# Designing a Minibinder Against a DUF3168 Domain-Containing Protein

The target was a DUF3168 domain-containing protein. Its binding site ran along one helix and extended onto neighbouring loops and strands.

Target sequence: MQDVYDYYFRLSKKSGYNTYDYLPPQSEKVKYPFVYIGNLEEIPSQTKTNLTGSVVLNIDCWGTPKQRLIISEMVERFFYASIGRVNTENYHFYGNAQQQSKRMQLDTSVPNSTLMRGMVTIELQIL

Starting binder sequence: NAVDEAQDALFDFLTELFPEYMEAVEDHDDEREAELEAIRDTAYSILADLSVIADAEFRREHHQ

The target helix presented nonpolar surface at Leu69, Ile70 and Tyr80, with the charged Glu73, Glu76 and Arg77 in between. The 64-residue minibinder lay against it with two helices. Each candidate was made from the best design so far, the incumbent, and compared with it. Every structure and binding outcome described here was computed rather than measured.

## 1. Candidate H28D

By the model's reckoning, the H28D variant was a stronger binder than the starting design, and it became the incumbent. Position 28 lay in the loop between the binder's helices. Neither histidine nor aspartate made a steady contact with the target in this comparison, so the contacts did not explain the gain.

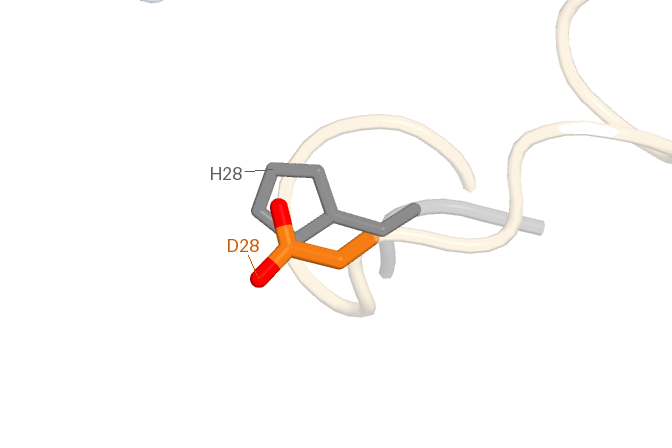
H28D, with the old side chain gray and the new one orange; target residues, blue in close-ups, are too distant to appear here. Here and below, any dashes link polar atoms that lie close in one sampled model; the text goes by what most predictions agree on, which may be fewer bonds.

## 2. Candidate T15D

The model suggested that T15D left affinity for the target far higher than before. In binder helix 1, Thr15 had touched the target's Ser15 and hydrogen-bonded to its Arg77. Aspartate formed a salt bridge with that arginine and added a hydrogen bond to the serine. Pairing a carboxylate with the positive guanidinium group probably accounted for much of the gain. The mutation was carried forward.

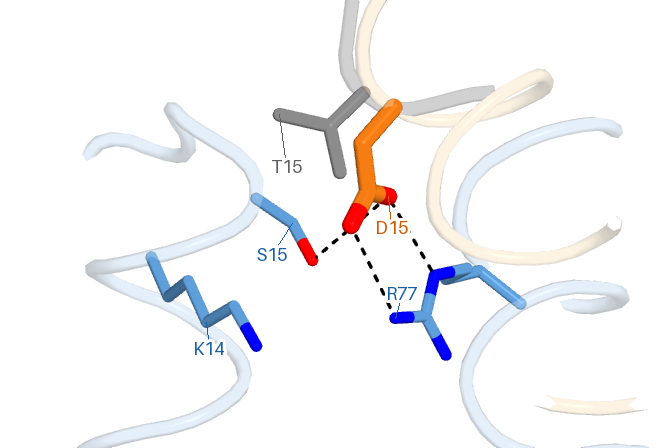
T15D beside target residues Lys14, Ser15 and Arg77.

## 3. Candidate Q7R with A54M

The changes were Q7R and A54M, and the predicted effect was a tighter hold on the target. In binder helix 1, Gln7 had lacked a steady partner, whereas arginine hydrogen-bonded to the target backbone at Ile83 and Arg85. In helix 2, Met54 preserved a backbone hydrogen bond to target Tyr94 and laid its longer side chain against target Ile83 and Gly84. Binder Asp15 also gained a salt bridge with target Lys14. Either mutation could have been responsible, and both were kept.

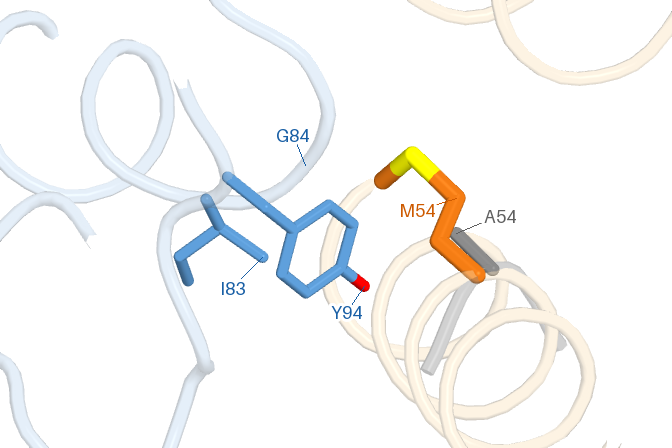
A54M beside target residues Ile83, Gly84 and Tyr94.

## 4. Candidate Y21I

The Y21I variant was, by the model's reckoning, a stronger binder than the incumbent. Tyr21, in binder helix 1, had touched only Ile70 of the target, while isoleucine also reached Leu69 and Glu73. The compact, branched side chain apparently fitted this largely aliphatic patch better. The gain came even though binder Asp12 and Asp15 lost their salt bridges with target Lys14. Y21I was retained.

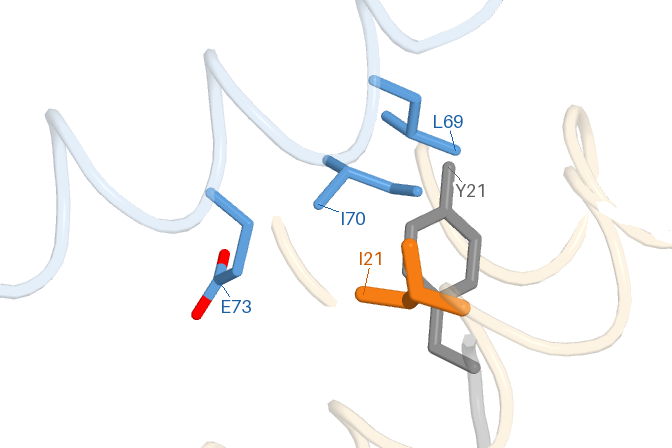
Y21I with target residues Leu69, Ile70 and Glu73.

## 5. Candidate D15R with Y44R

The model suggested that D15R and Y44R together left affinity far lower than before. Binder Arg15 still touched target Arg77, but like charges had replaced a salt bridge. In binder helix 2, Tyr44 had spanned the target's Glu73, Glu76, Arg77 and Tyr80. Arginine paired with Glu73 and touched Glu76, yet lost Arg77 and Tyr80. Both mutations were plausibly harmful, although this candidate could not separate their effects. Neither was kept.

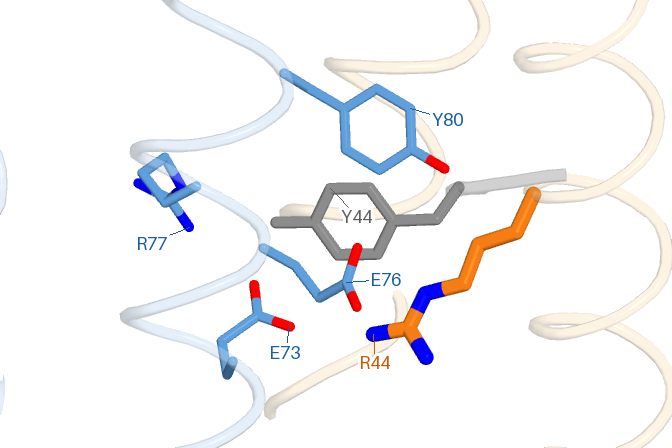
Y44R with target residues Glu73, Glu76, Arg77 and Tyr80.

## 6. Candidate Y44K

The change was Y44K, and the computed effect was a far looser hold. Lysine formed a salt bridge with target Glu76 but gave up the tyrosine's contacts with target Glu73, Arg77 and Tyr80. Binder Phe18 also parted from target Tyr17 and Met74. Despite the nearby glutamates, a flexible cation seemed a poor substitute for a broad ring. The incumbent stood.

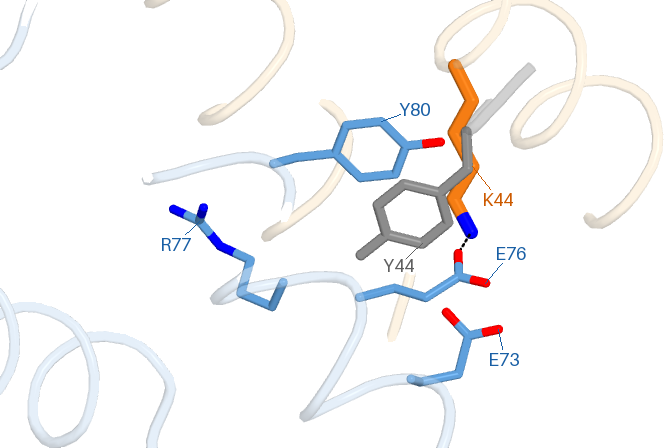
Y44K with target residues Glu73, Glu76, Arg77 and Tyr80.

## 7. Candidate A48L with D55M

By the model's reckoning, the variant carrying A48L and D55M was a far weaker binder than the incumbent. In binder helix 2, Leu48 reached target Ile83 as well as Tyr80. Met55 rested against target Tyr94 without the hydrogen bonds that aspartate had made to that residue and to the backbone of target Ala97. The binder also shifted on the target. Crowding at position 48, lost polar anchoring at 55, or both may have been to blame, and the pair was discarded.

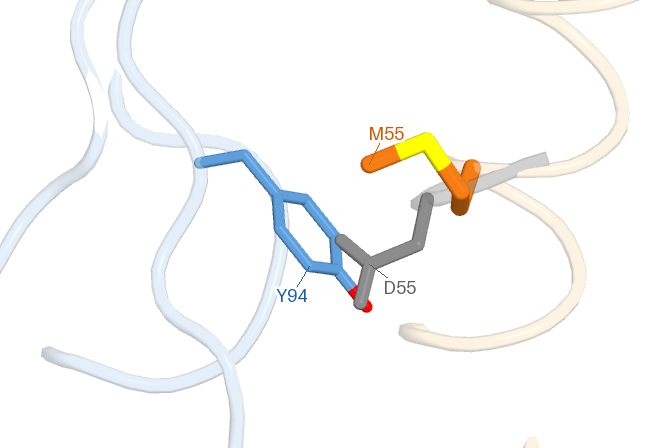
D55M near target Tyr94, with the old binder laid onto the new pose.

## 8. Candidate E33K with E37D

The model suggested that E33K and E37D left affinity about where it was. Both positions, early in binder helix 2, stayed in contact with target Leu69. The shorter Asp37 lost the salt bridge with target Arg68, which implied that this ion pair contributed little. The incumbent was unchanged.

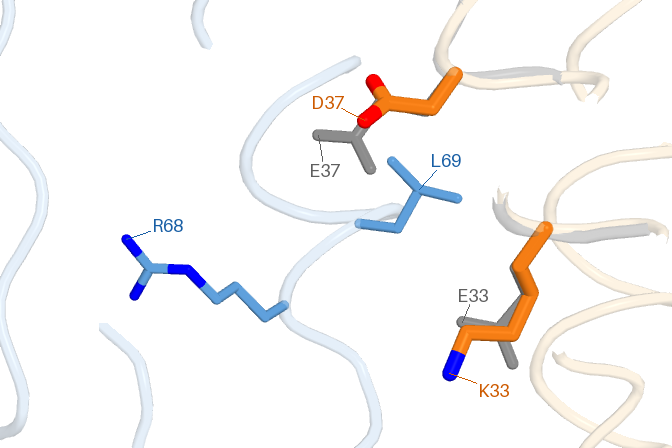
E37D and E33K with target residues Arg68 and Leu69.

## 9. Candidate F11W

The change was F11W, and the modelled hold on the target became far looser. Phe11, in binder helix 1, had nestled among the target's Arg77, Tyr80 and Ala81. Tryptophan reached target Glu76 but lost Ala81. Binder Phe18 and Ile21 also lost contacts, and binder Asp15 came close to the like-charged target Glu73. The larger indole probably did not fit and so disturbed its neighbours. Phenylalanine stayed.

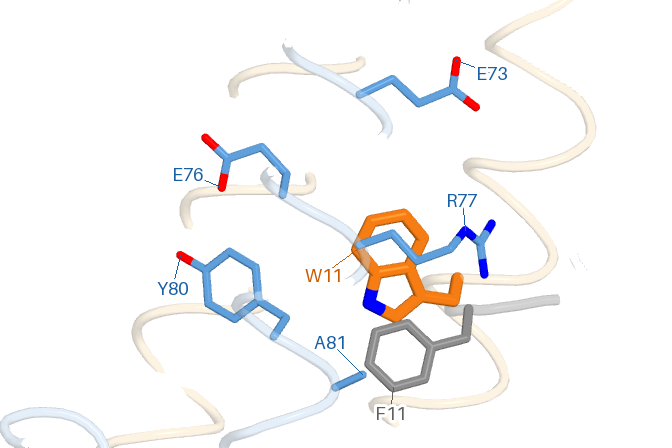
F11W with target residues Glu73, Glu76, Arg77, Tyr80 and Ala81.

## 10. Candidate Y44F

By the model's reckoning, the Y44F variant was about as good a binder as the incumbent. Phenylalanine covered the same target residues as tyrosine but lacked its hydrogen bonds to target Glu73 and the Arg77 backbone. Elsewhere, binder Ile21 lost its contacts, while binder Asp12 and Asp15 regained salt bridges with target Lys14. Read alongside Y44K, the result suggested that the ring mattered more than its hydroxyl. The incumbent kept Tyr44.

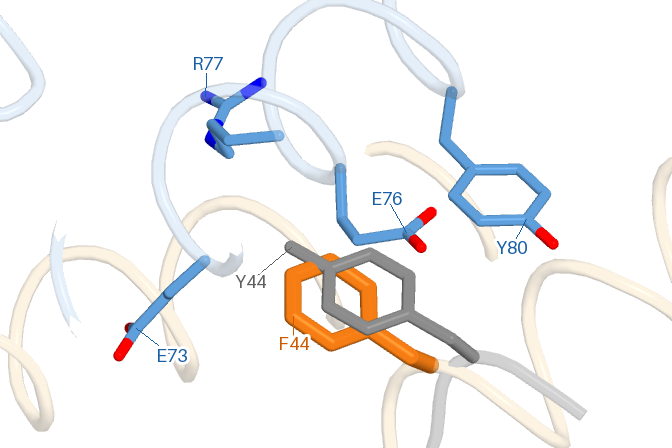
Y44F with target residues Glu73, Glu76, Arg77 and Tyr80.

## 11. Candidate Y44V with L47M

The model suggested that Y44V and L47M left affinity far lower than before. The candidate could not be placed reliably on the target, so its contacts were unknown. Both original side chains had leaned on target Tyr80. Loss of the ring at position 44 was a likely cause, although L47M could not be excluded. Neither mutation was adopted.

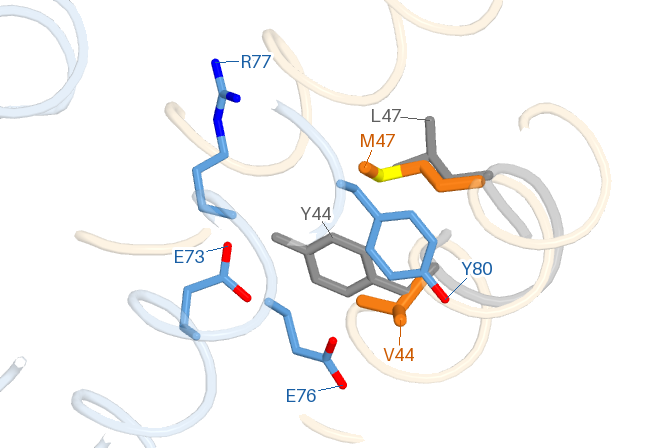
Y44V and L47M laid onto the earlier design's pose, with target residues Glu73, Glu76, Arg77 and Tyr80.

## 12. Candidate R40K

The change was R40K, and the predicted hold was neither appreciably tighter nor looser. Arg40, in binder helix 2, had hydrogen-bonded to target Ser72 and formed a salt bridge with target Glu73. Lysine lost the bridge but kept the hydrogen bond, still touched both residues and reached target Leu69. The ion pair appeared dispensable, and the incumbent remained.

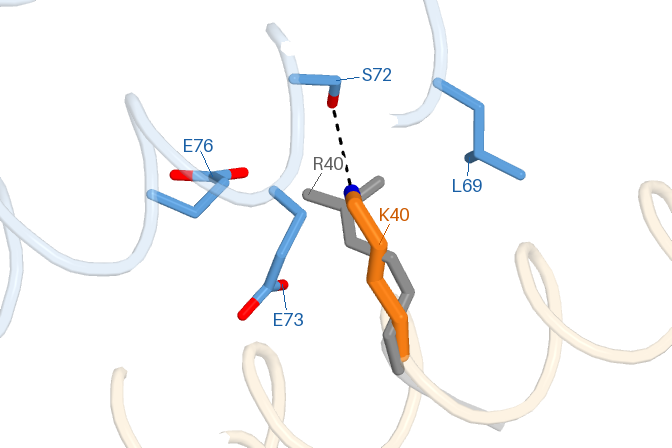
R40K with target residues Leu69, Ser72, Glu73 and Glu76.

## 13. Candidate V25W with Y44N

The variant carrying V25W and Y44N was, by the model's reckoning, a far weaker binder. Trp25, late in binder helix 1, met the same target residues as valine had: Lys66, Gln67 and Ile70. Binder Asn44 retained only target Glu76, and binder Ile21 lost its contacts. The missing ring at position 44 again offered an explanation, but the bulky tryptophan was not tested alone. Both mutations were dropped.

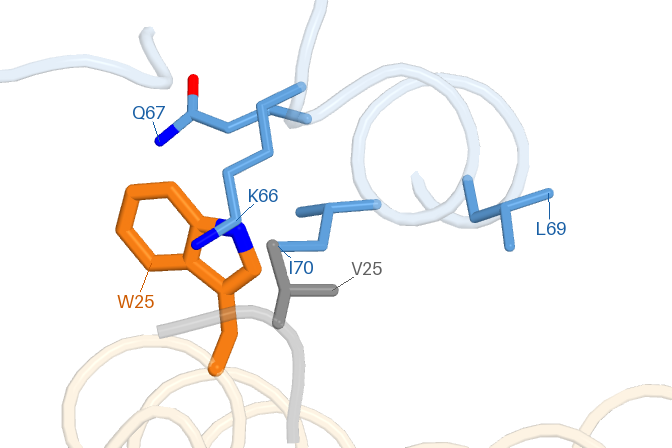
V25W with target residues Lys66, Gln67, Leu69 and Ile70.

## 14. Candidate E37D with R40K

The model suggested that E37D and R40K left affinity essentially unchanged. The binder's salt bridges with target Arg68 and Glu73 disappeared together, while both new side chains touched target Leu69 and Lys40 kept the hydrogen bond to target Ser72. Surface ion pairs often gain little over contact with water, which may explain this tolerance. The incumbent stood.

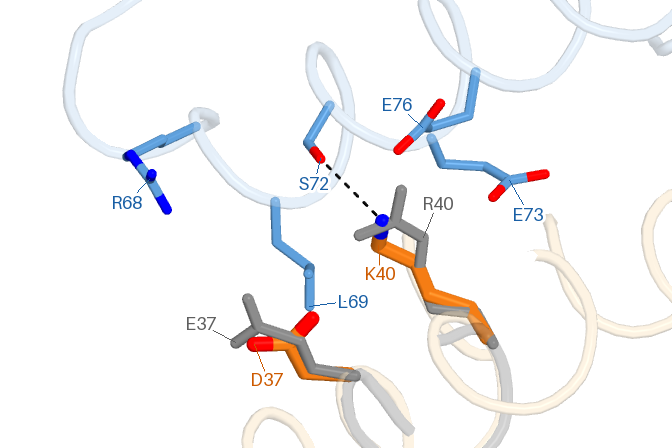
R40K and E37D with target residues Arg68, Leu69, Ser72, Glu73 and Glu76.

## 15. Candidate R40H

The change was R40H, and the computed hold stayed about the same. Histidine hydrogen-bonded to the target's Ser72 and Glu73 and extended its contacts to Leu69 and Glu76, without a salt bridge. Binder position 40 thus seemed to accept several polar side chains able to reach the serine. Arginine was retained.

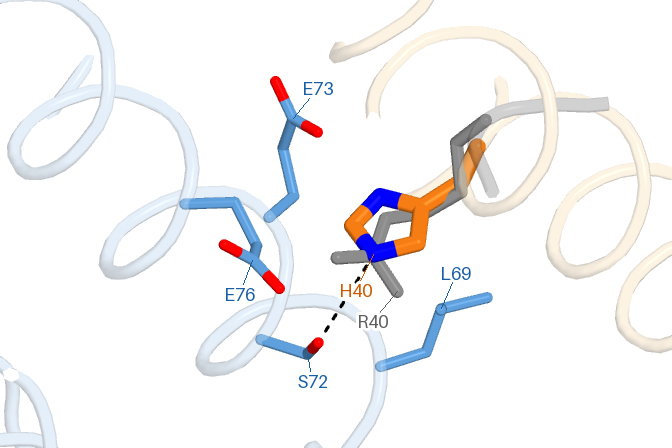
R40H with target residues Leu69, Ser72, Glu73 and Glu76.

## 16. Candidate I21V with R40K

By the model's reckoning, the variant carrying I21V and R40K bound about as well as the incumbent. Binder Val21 kept target Leu69 and Ile70 but no longer reached Glu73, so a smaller branched residue apparently sufficed. Binder Lys40 touched only target Glu73, suggesting that even the hydrogen bond to target Ser72 was optional. Neither mutation was carried forward.

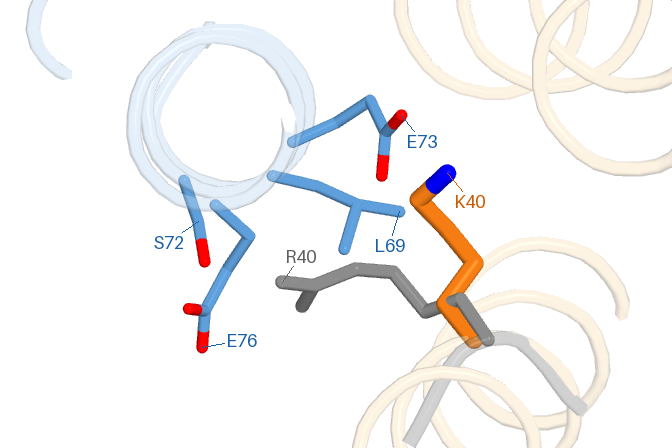
R40K with target residues Leu69, Ser72, Glu73 and Glu76.

## The resulting design

The best design carried Q7R, T15D, Y21I, H28D and A54M. It was predicted to bind far better than the start, and its interface was modelled with confidence. In this structure binder Asp28 formed a salt bridge with target Lys66, a possible reason for the earlier unexplained gain.

Final binder sequence: NAVDEARDALFDFLDELFPEIMEAVEDDDDEREAELEAIRDTAYSILADLSVIMDAEFRREHHQ

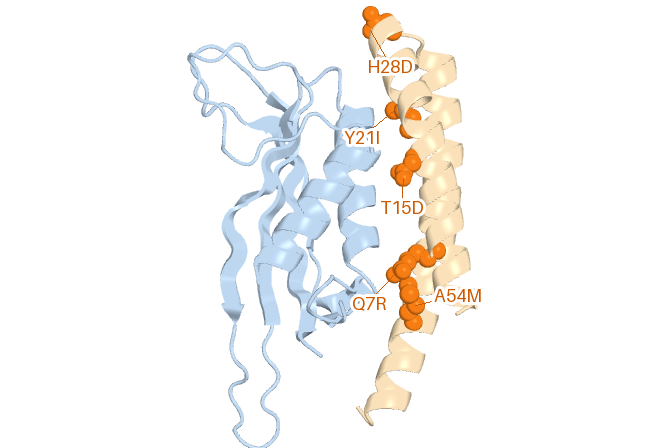
The whole final complex, with the target pale blue, the binder pale orange and the side chains that differ from the start as orange spheres.

## What the target asked of a binder

The predictions favored an aromatic centre, with tyrosine or phenylalanine at binder position 44 and phenylalanine at 11, both against target Arg77 and Tyr80. They also favored aspartate at 15, paired with target Arg77, a branched aliphatic residue at 21, facing target Leu69 and Ile70, and aspartate in the loop at 28. Binder Arg7 and Met54 helped when introduced together. Binder Phe18 made broad contacts but was never varied, and positions 33, 37 and 40 tolerated the polar substitutions tried.

The predictions disfavored tryptophan at binder position 11 and every candidate lacking a ring at 44, even when it gained a salt bridge. Arginine at 15, leucine at 48 and methionine at 55 also appeared best avoided, although each was tested only alongside another mutation.